# Pairing a minibinder with the edge strand of an ACT domain

An isoleucine lies near the start of an exposed strand in the target, the UPF0735 ACT domain-containing protein GX196_06365 from Bacillota. It offered an 85-residue minibinder both backbone hydrogen bonds and a hydrophobic surface. All structures and outcomes here were computed, so they are predictions rather than measurements.

Target: MADNDRLILVDASKLPSVFLKVLKAKTLLDSGEASTVNEAVNKVGISRSAFYKYKDFVFTFNKMQNIITISFVLLDKKGILSEVLNVLAQAKTNILTINQNIPINGVANIIISASTENMEGDTDTLLKKLKEIDGVKEISVLASQ

Starting binder: DPNKRIVIIELEYKSGGKTIRFTAIFLKEGNNLQPLYMRLEVPSPSDKAAKLYMRLLDVAEKYRDKGDVEAARKEMMEAIKEVFQ

The two are predicted to dock like this:
């Protein structure tokens, strides 16, 4: 019987213990604390059958998945960086880091990491607004989680 | 060149359970304090982060031709405190 590949998120404190034990067994195997499935399932207290039944269907969710890292090449003029930062603020992002190499040949290279957890709108809309700023020469998304 | 030095300013400020970190790297030649790199770690709404970062850039520019590293460091710390007090 084929599932339709729909995933949902559930608070781990609300899951039956068998799912938590499957996740723990997967961690032991991945870390090398257990060398075999038999060792892993014995350590966490489930059967091999339960492990194989669920191992490909239960996953850990990382709460830090709402981060975007954007690389900019800007003309080195007062106000262009300020306007970039203002667009990020209007979108309700939270800046985590700003990195800047000081200008060579009149352009500045800047990398900004920001949380999109509370962002209004989507990434494509944000990128379009950033590209419309006069003085932004290049924009690249380096990482999106 | 024996008259060129790399200067690193590293600042940390803690307020309200948050930690703000700032790093600036300069090439110092006499009274010239040429900024090479700046990094701000500020888990904060983007408007507040923007305000602080632009203030830090202004301080770096103020001291470009004055070479007074300790004065630059003090003003940068003051800017962090003013924004996050």
């Amino acid at each position: 019987m084929a599932d339709n590949d729909r995933l949902i998120l559930v608070d781990a404190s609300k899951l039956p213990s068998v799912f938590l034990k499957v996740l723990k067994a997967k961690t032991l195997l991945d870390s090398g604390e257990a060398s075999t499935v038999n060792e892993a399932v014995n350590k966490v207290g489930i059967s091999r059958s339960a492990f194989y039944k669920y191992k490909d269907f239960v996953f850990t969710f990382n709460k830090m998945q709402n981060i975007i890292t954007i690389s900019f090449v800007l003309l080195d003029k007062k106000g262009i960086l300020s306007e970039v930062l203002n667009v990020l603020a209007q979108a309700k992002t939270n800046i985590l880091t700003i990195n800047q190499n000081i200008p060579i040949n009149g352009v500045a290279n800047i990398i900004i990491s920001a949380s999109t957890e509370n962002m209004e709108g989507d990434t494509d809309t944000l990128l379009k607004k950033l590209k419309e700023i006069d003085g932004v020469k290049e924009i690249s998304v380096l990482a999106s989680q | 060149d024996p008259n060129k030095r790399i200067v690193i300013i590293e600042l940390e400020y803690k307020s309200g359970g948050k930690t703000i970190r700032f790093t600036a790297i300069f090439l110092k030649e006499g009274n010239n304090l040429q900024p090479l790199y700046m990094r701000l770690e500020v888990p904060s709404p983007s408007d507040k982060a923007a305000k602080l970062y632009m203030r830090l850039l202004d301080v770096a520019e103020k001291y470009r031709d004055k070479g007074d590293v300790e004065a630059a460091r003090k003003e940068m710390m003051e800017a962090i405190k003013e924004v996050f007090q």

The binder's third strand and following loop paired with the target's backbone from that isoleucine, Ile95, to Ile102. Its first helix rested against the target helix spanning Leu81 to Ala89. Each variant was compared with its parent, the best design so far. Replaced residues always belong to the binder, and their contact partners to the target.

## Pro35→Ile + Tyr53→Trp

Strand residue Pro35 lay against Ile102, while helix residue Tyr53 touched Leu81 and Ile98 and hydrogen-bonded to Gln100. The variant was predicted to be a worse binder. Ile35 only grazed Ile102, and Trp53 lost Leu81 and the hydrogen bond. Either loss could have mattered.

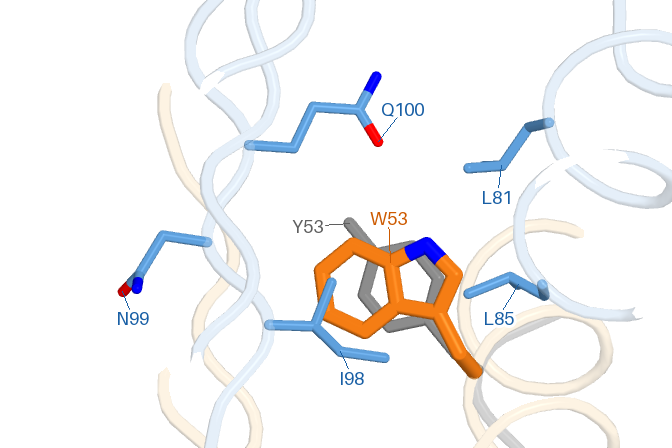
Tyr53→Trp near target Leu81, Ile98 and Gln100, with the old side chain gray, the new orange and the target blue. Here and below, any dashes link polar atoms that lie close in one sampled model; a bond that most other predictions lack is treated as absent in the text.

## Arg39→Leu + Ser46→Arg

Arg39, on the strand, touched Thr97 and hydrogen-bonded to Asn99. Ser46, in the first helix, nestled against Leu88, Ala89 and Ile95, hydrogen-bonding to Thr93 and Ile95. This variant was dropped, with far worse predicted binding. Leu39 merely touched Asn99, Arg46 only brushed Asn94, and binder Ser44 lost its backbone bond to Ile95. Arginine was probably too large for serine's niche.

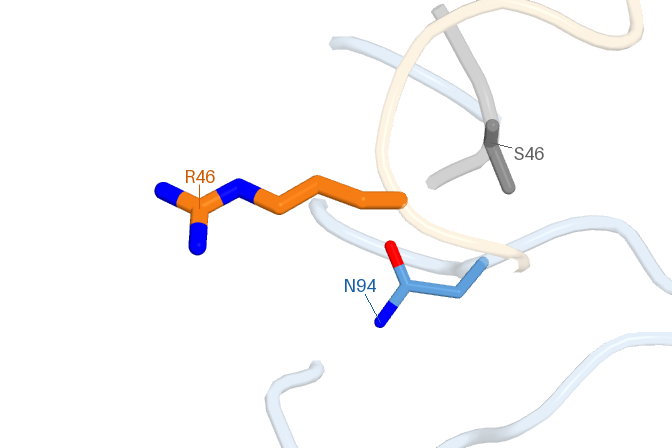
Ser46→Arg near target Asn94, with the parent laid onto the new pose.

## Gly16→Lys + Asp47→Ala

Loop residue Gly16 had no steady partner, and helix residue Asp47 skimmed Ala89. With these replacements, the parent was outperformed in predicted binding, and both were carried forward. Their contacts were unchanged and did not explain the gain.

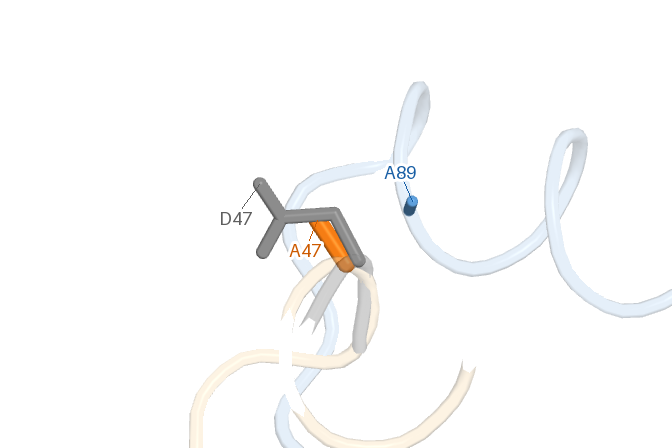
Asp47→Ala beside target Ala89.

## Arg39→Leu + Glu41→Ala

On the strand, Arg39 hydrogen-bonded to Asn99 and Glu41 leaned on Thr97. The predicted effect was weaker binding. Leu39 touched Asn99 without bonding, and Ala41 hardly reached Leu96 or Thr97. Long polar side chains may better suit this polar face of the target.

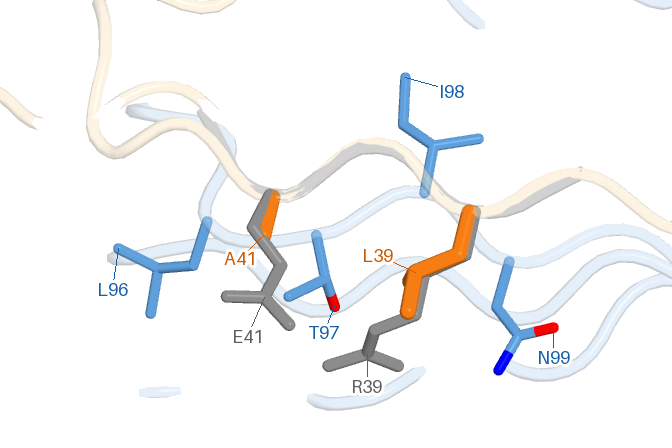
Arg39→Leu + Glu41→Ala opposite target Thr97 and Asn99.

## Met38→Asn + Ser46→Ala

Strand residue Met38 paired with Gln100 through its backbone, and Ser46 occupied the niche beside Ile95. This variant was computed to bind more strongly and became the parent. Asn38 added a side-chain hydrogen bond to Gln100. Ala46 gave up the hydroxyl's bonds but kept its packing and its backbone bond to Thr93. The amide pairing, a methyl in nonpolar surroundings, or both may have helped.

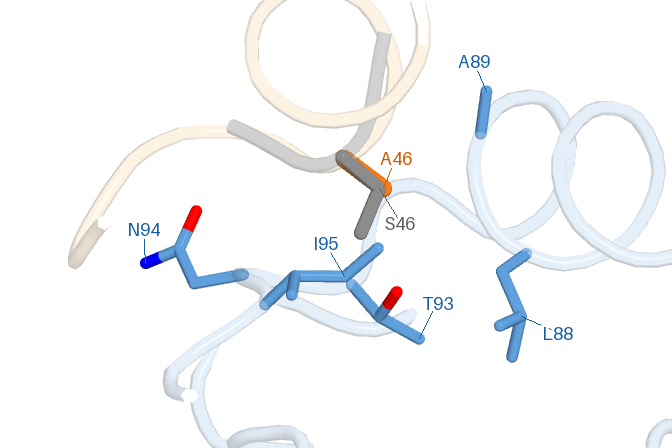
Ser46→Ala among target Leu88, Ala89, Thr93 and Ile95.

## Ala72→Leu + Phe84→Tyr

Neither residue, both in the second helix, made lasting contact with the target. Predicted affinity roughly matched that of the parent, which was retained. The new side chains also found no partners, probably explaining the indifference.

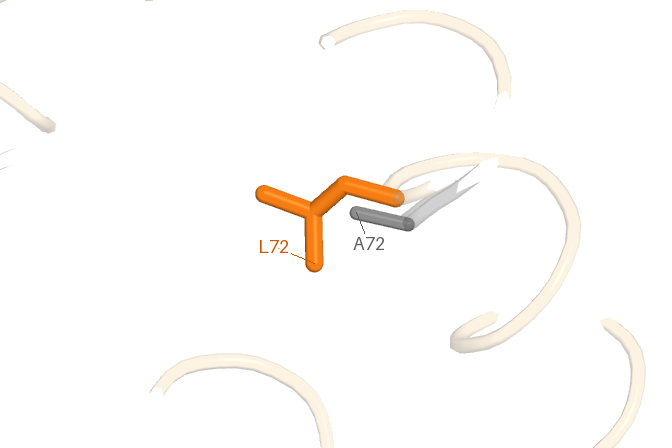
Ala72→Leu, with no target residue close enough to draw.

## Ala46→Val + Tyr53→Asp

Ala46 filled the niche, and Tyr53 covered Leu81 and Ile98. The prediction was a far worse binder. No reliable bound arrangement emerged, leaving the new contacts unknown. Branched valine may have crowded the niche, or aspartate may have brought charge against a hydrophobic patch.

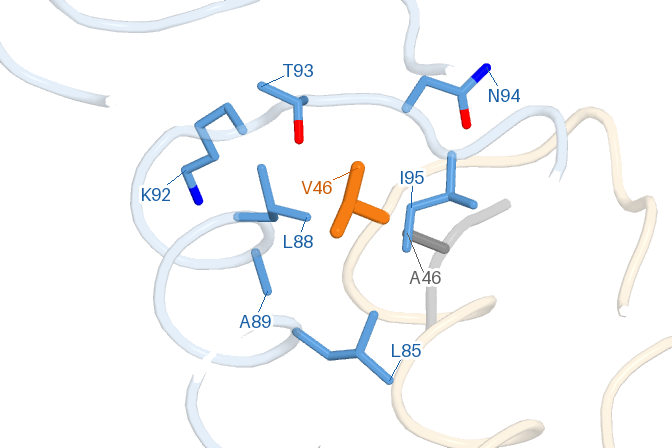
Ala46→Val with target Leu88, Ala89, Thr93 and Ile95.

## Arg55→Met + Glu75→Ala

Arg55 in the first helix and Glu75 in the second lacked steady target contacts. The variant offered no clear gain or loss in modelled binding, so the parent stayed. Neither new residue engaged the target.

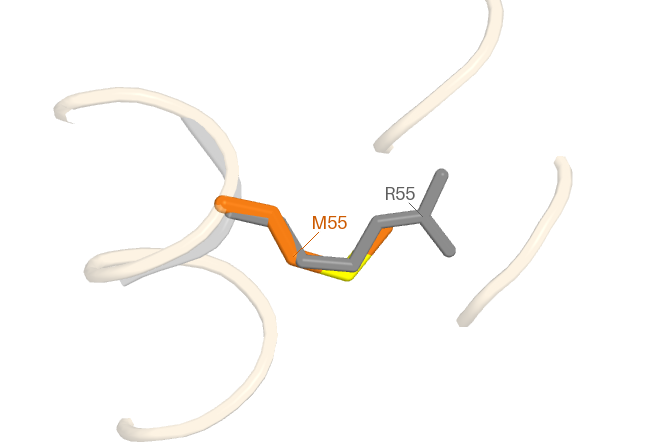
Arg55→Met, with no target residue near enough to show.

## Leu36→Gln + Tyr53→Phe

Strand residue Leu36 paired with the backbone of Ile102, and Tyr53 rested on Leu81 and Ile98. With these replacements, the parent was about matched in predicted binding and stayed in place. Gln36 preserved the pairing. Phe53 kept tyrosine's contacts and, like binder Leu57, now touched Gln100. The ring therefore seemed more important than its hydroxyl.

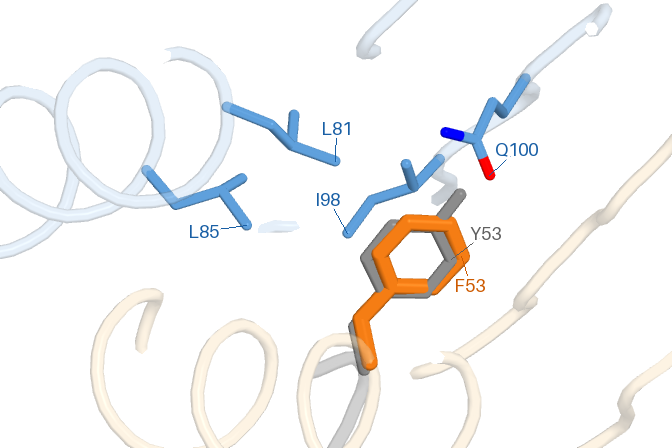
Tyr53→Phe against target Leu81, Ile98 and Gln100.

## Ser44→Thr + Met54→Val

Loop residue Ser44 made a backbone bond to Ile95, and helix residue Met54 stretched across Leu81, Ser82 and Leu85. The expected effect was weaker binding. Thr44 kept the bond, but Val54 only grazed Ser82 and Leu85, suggesting that valine was too short.

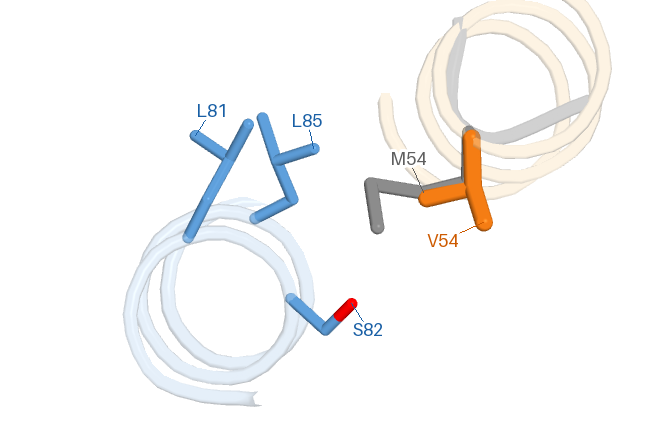
Met54→Val facing target Leu81, Ser82 and Leu85.

## Leu40→Asn + Ala46→Trp

Strand residue Leu40 paired with the backbone of Ile98, and Ala46 sat against Leu88, Ala89 and Ile95. This variant was computed to bind far more weakly, and it could not be placed confidently on the target. Tryptophan probably overfilled the niche, although losing a hydrophobic, strand-favoring leucine may also have hurt.

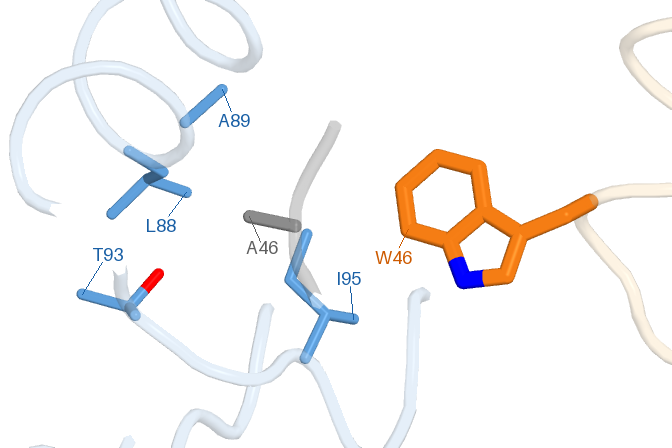
Ala46→Trp near target Leu88, Ala89, Thr93 and Ile95, with the variant laid onto the parent's pose.

## Leu40→Thr + Val42→Ile

Leu40 and loop residue Val42 made backbone bonds to Ile98 and Leu96, respectively. Predicted affinity decreased relative to the parent. Those bonds survived, but binder Tyr37 lost its hydrogen bond to Asn99, and binder Arg39 and Glu41 came away from Thr97. The replacements may have subtly shifted the strand.

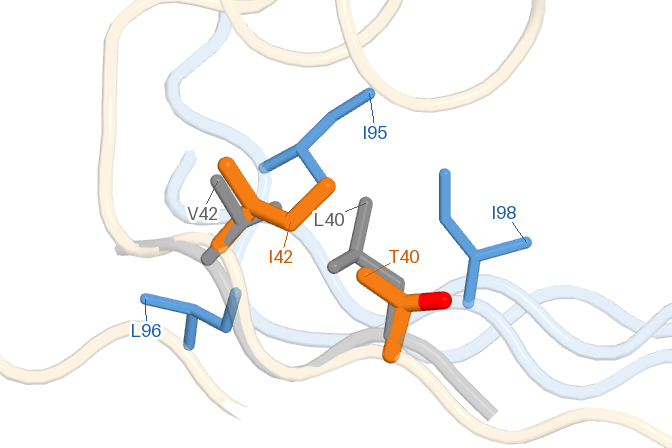
Leu40→Thr + Val42→Ile alongside target Ile95, Leu96 and Ile98.

## Pro45→Arg + Ala46→His

Loop residue Pro45 lightly touched Thr93, Asn94 and Ile95, just ahead of Ala46 in its niche. The variant was predicted to be a much worse binder. Arg45 only brushed Asn94, His46 merely skimmed Asn94 and Ile95, and binder Ser44 lost its bond to Ile95. As with arginine at position 46, bulk appeared to push this end of the helix away.

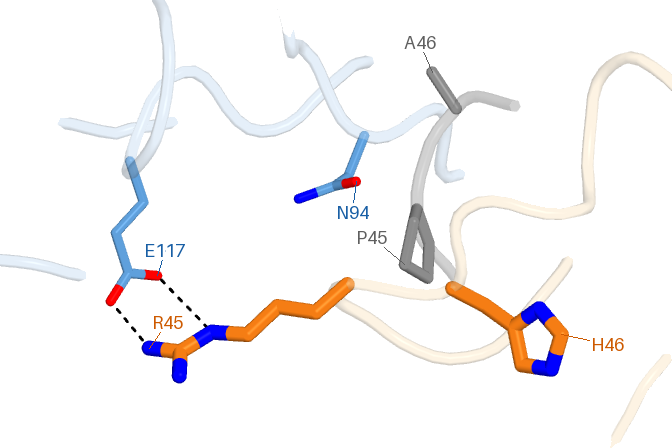
Pro45→Arg + Ala46→His near target Asn94 and Glu117, with the parent laid onto the new pose.

## Leu40→Tyr + Glu41→Val

Leu40 paired with Ile98, and Glu41 lay against Thr97. This variant was dropped, its modelled binding far worse. Tyr40 kept the pairing and added contact with Ile98, while Val41 still touched Thr97. Binder Arg39 lost Thr97, but the contacts hardly explained so large a decline.

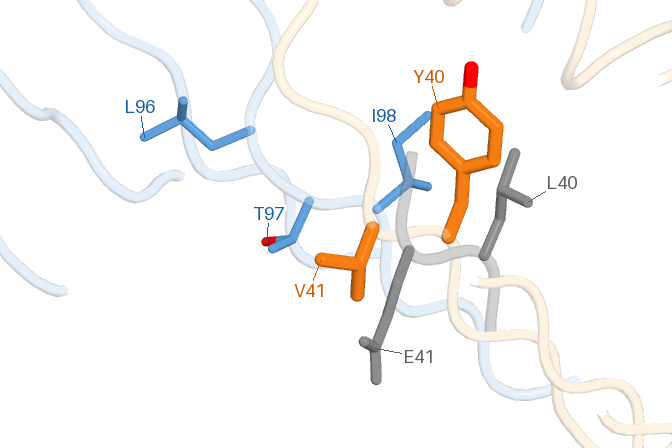
Leu40→Tyr + Glu41→Val across from target Leu96, Thr97 and Ile98.

## Arg39→Glu + Leu57→Arg

Arg39 touched Thr97 and bonded to Asn99, while helix residue Leu57 just reached Leu81 and Gln100. The parent remained the better predicted binder. Glu39 kept the Asn99 bond but lost Thr97, Arg57 hydrogen-bonded to Gln100, and binder Tyr37 gained contact with Asn99 and Gln100. The lost packing, or new charge near target Leu81, may have outweighed these additions.

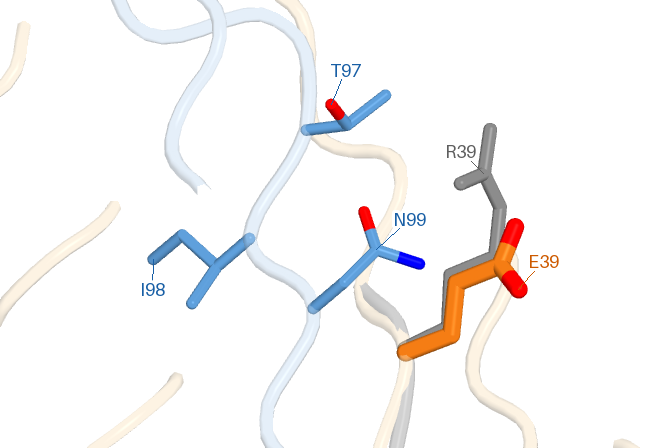
Arg39→Glu opposite target Thr97, Ile98 and Asn99.

## Leu36→Ile + Asn38→Ser

Leu36 paired with Ile102, and Asn38 held Gln100 through both backbone and side chain. The predicted effect was weaker binding. The backbone bonds persisted, but Ser38 lacked the side-chain bond, perhaps because serine was too short. A cost from Ile36 could not be excluded.

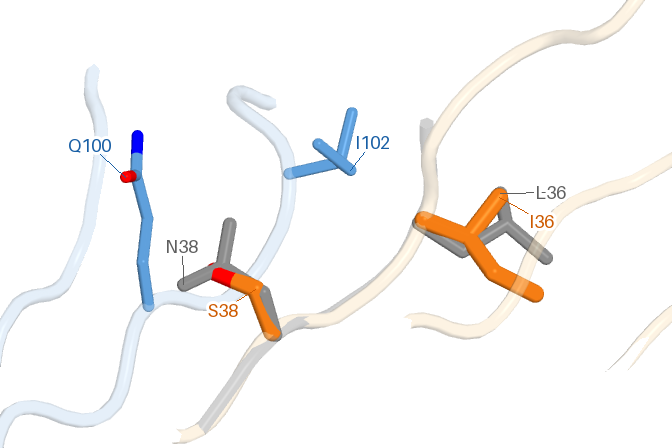
Leu36→Ile + Asn38→Ser beside target Gln100 and Ile102.

## The resulting design

The best design carried Gly16→Lys + Met38→Asn + Ser46→Ala + Asp47→Ala and was predicted to bind better than the start, with a confidently modelled interface.

Final binder: DPNKRIVIIELEYKSKGKTIRFTAIFLKEGNNLQPLYNRLEVPSPAAKAAKLYMRLLDVAEKYRDKGDVEAARKEMMEAIKEVFQ

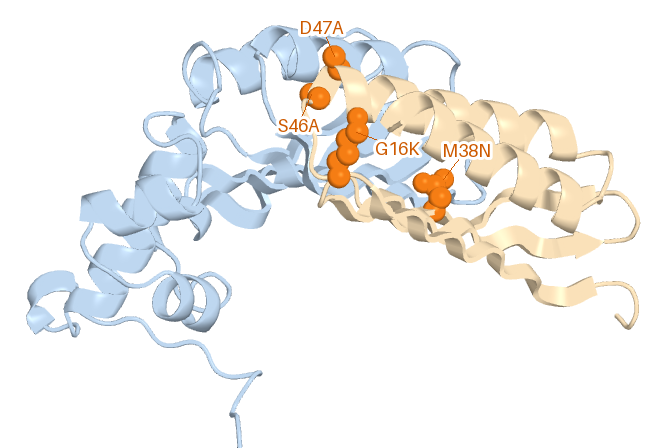
The whole final complex, with the target pale blue, the binder pale orange and side chains that differ from the start as orange spheres.

## What this target wants

The predictions favored a binder whose backbone at positions 36, 38, 40, 42 and 44 paired with the target's edge strand. Along it, they favored polar side chains facing polar partners: Asn38 for target Gln100, and Arg39 and Glu41 for target Asn99 and Thr97. Every variant that replaced binder Leu40 fared worse, even when its backbone bond survived.

On the binder's helix, they favored a small residue such as alanine at 46, beside target Leu88, Ala89 and Ile95. Tyrosine or phenylalanine at 53 suited target Leu81 and Ile98, and a long hydrophobic methionine at 54 reached the target helix.

Because replacements came in pairs, these individual preferences remain inferences. The predictions argued most consistently against bulk at 46 and against replacing Leu40, and more tentatively against aspartate or tryptophan at 53 and shorter side chains at 39 and 54.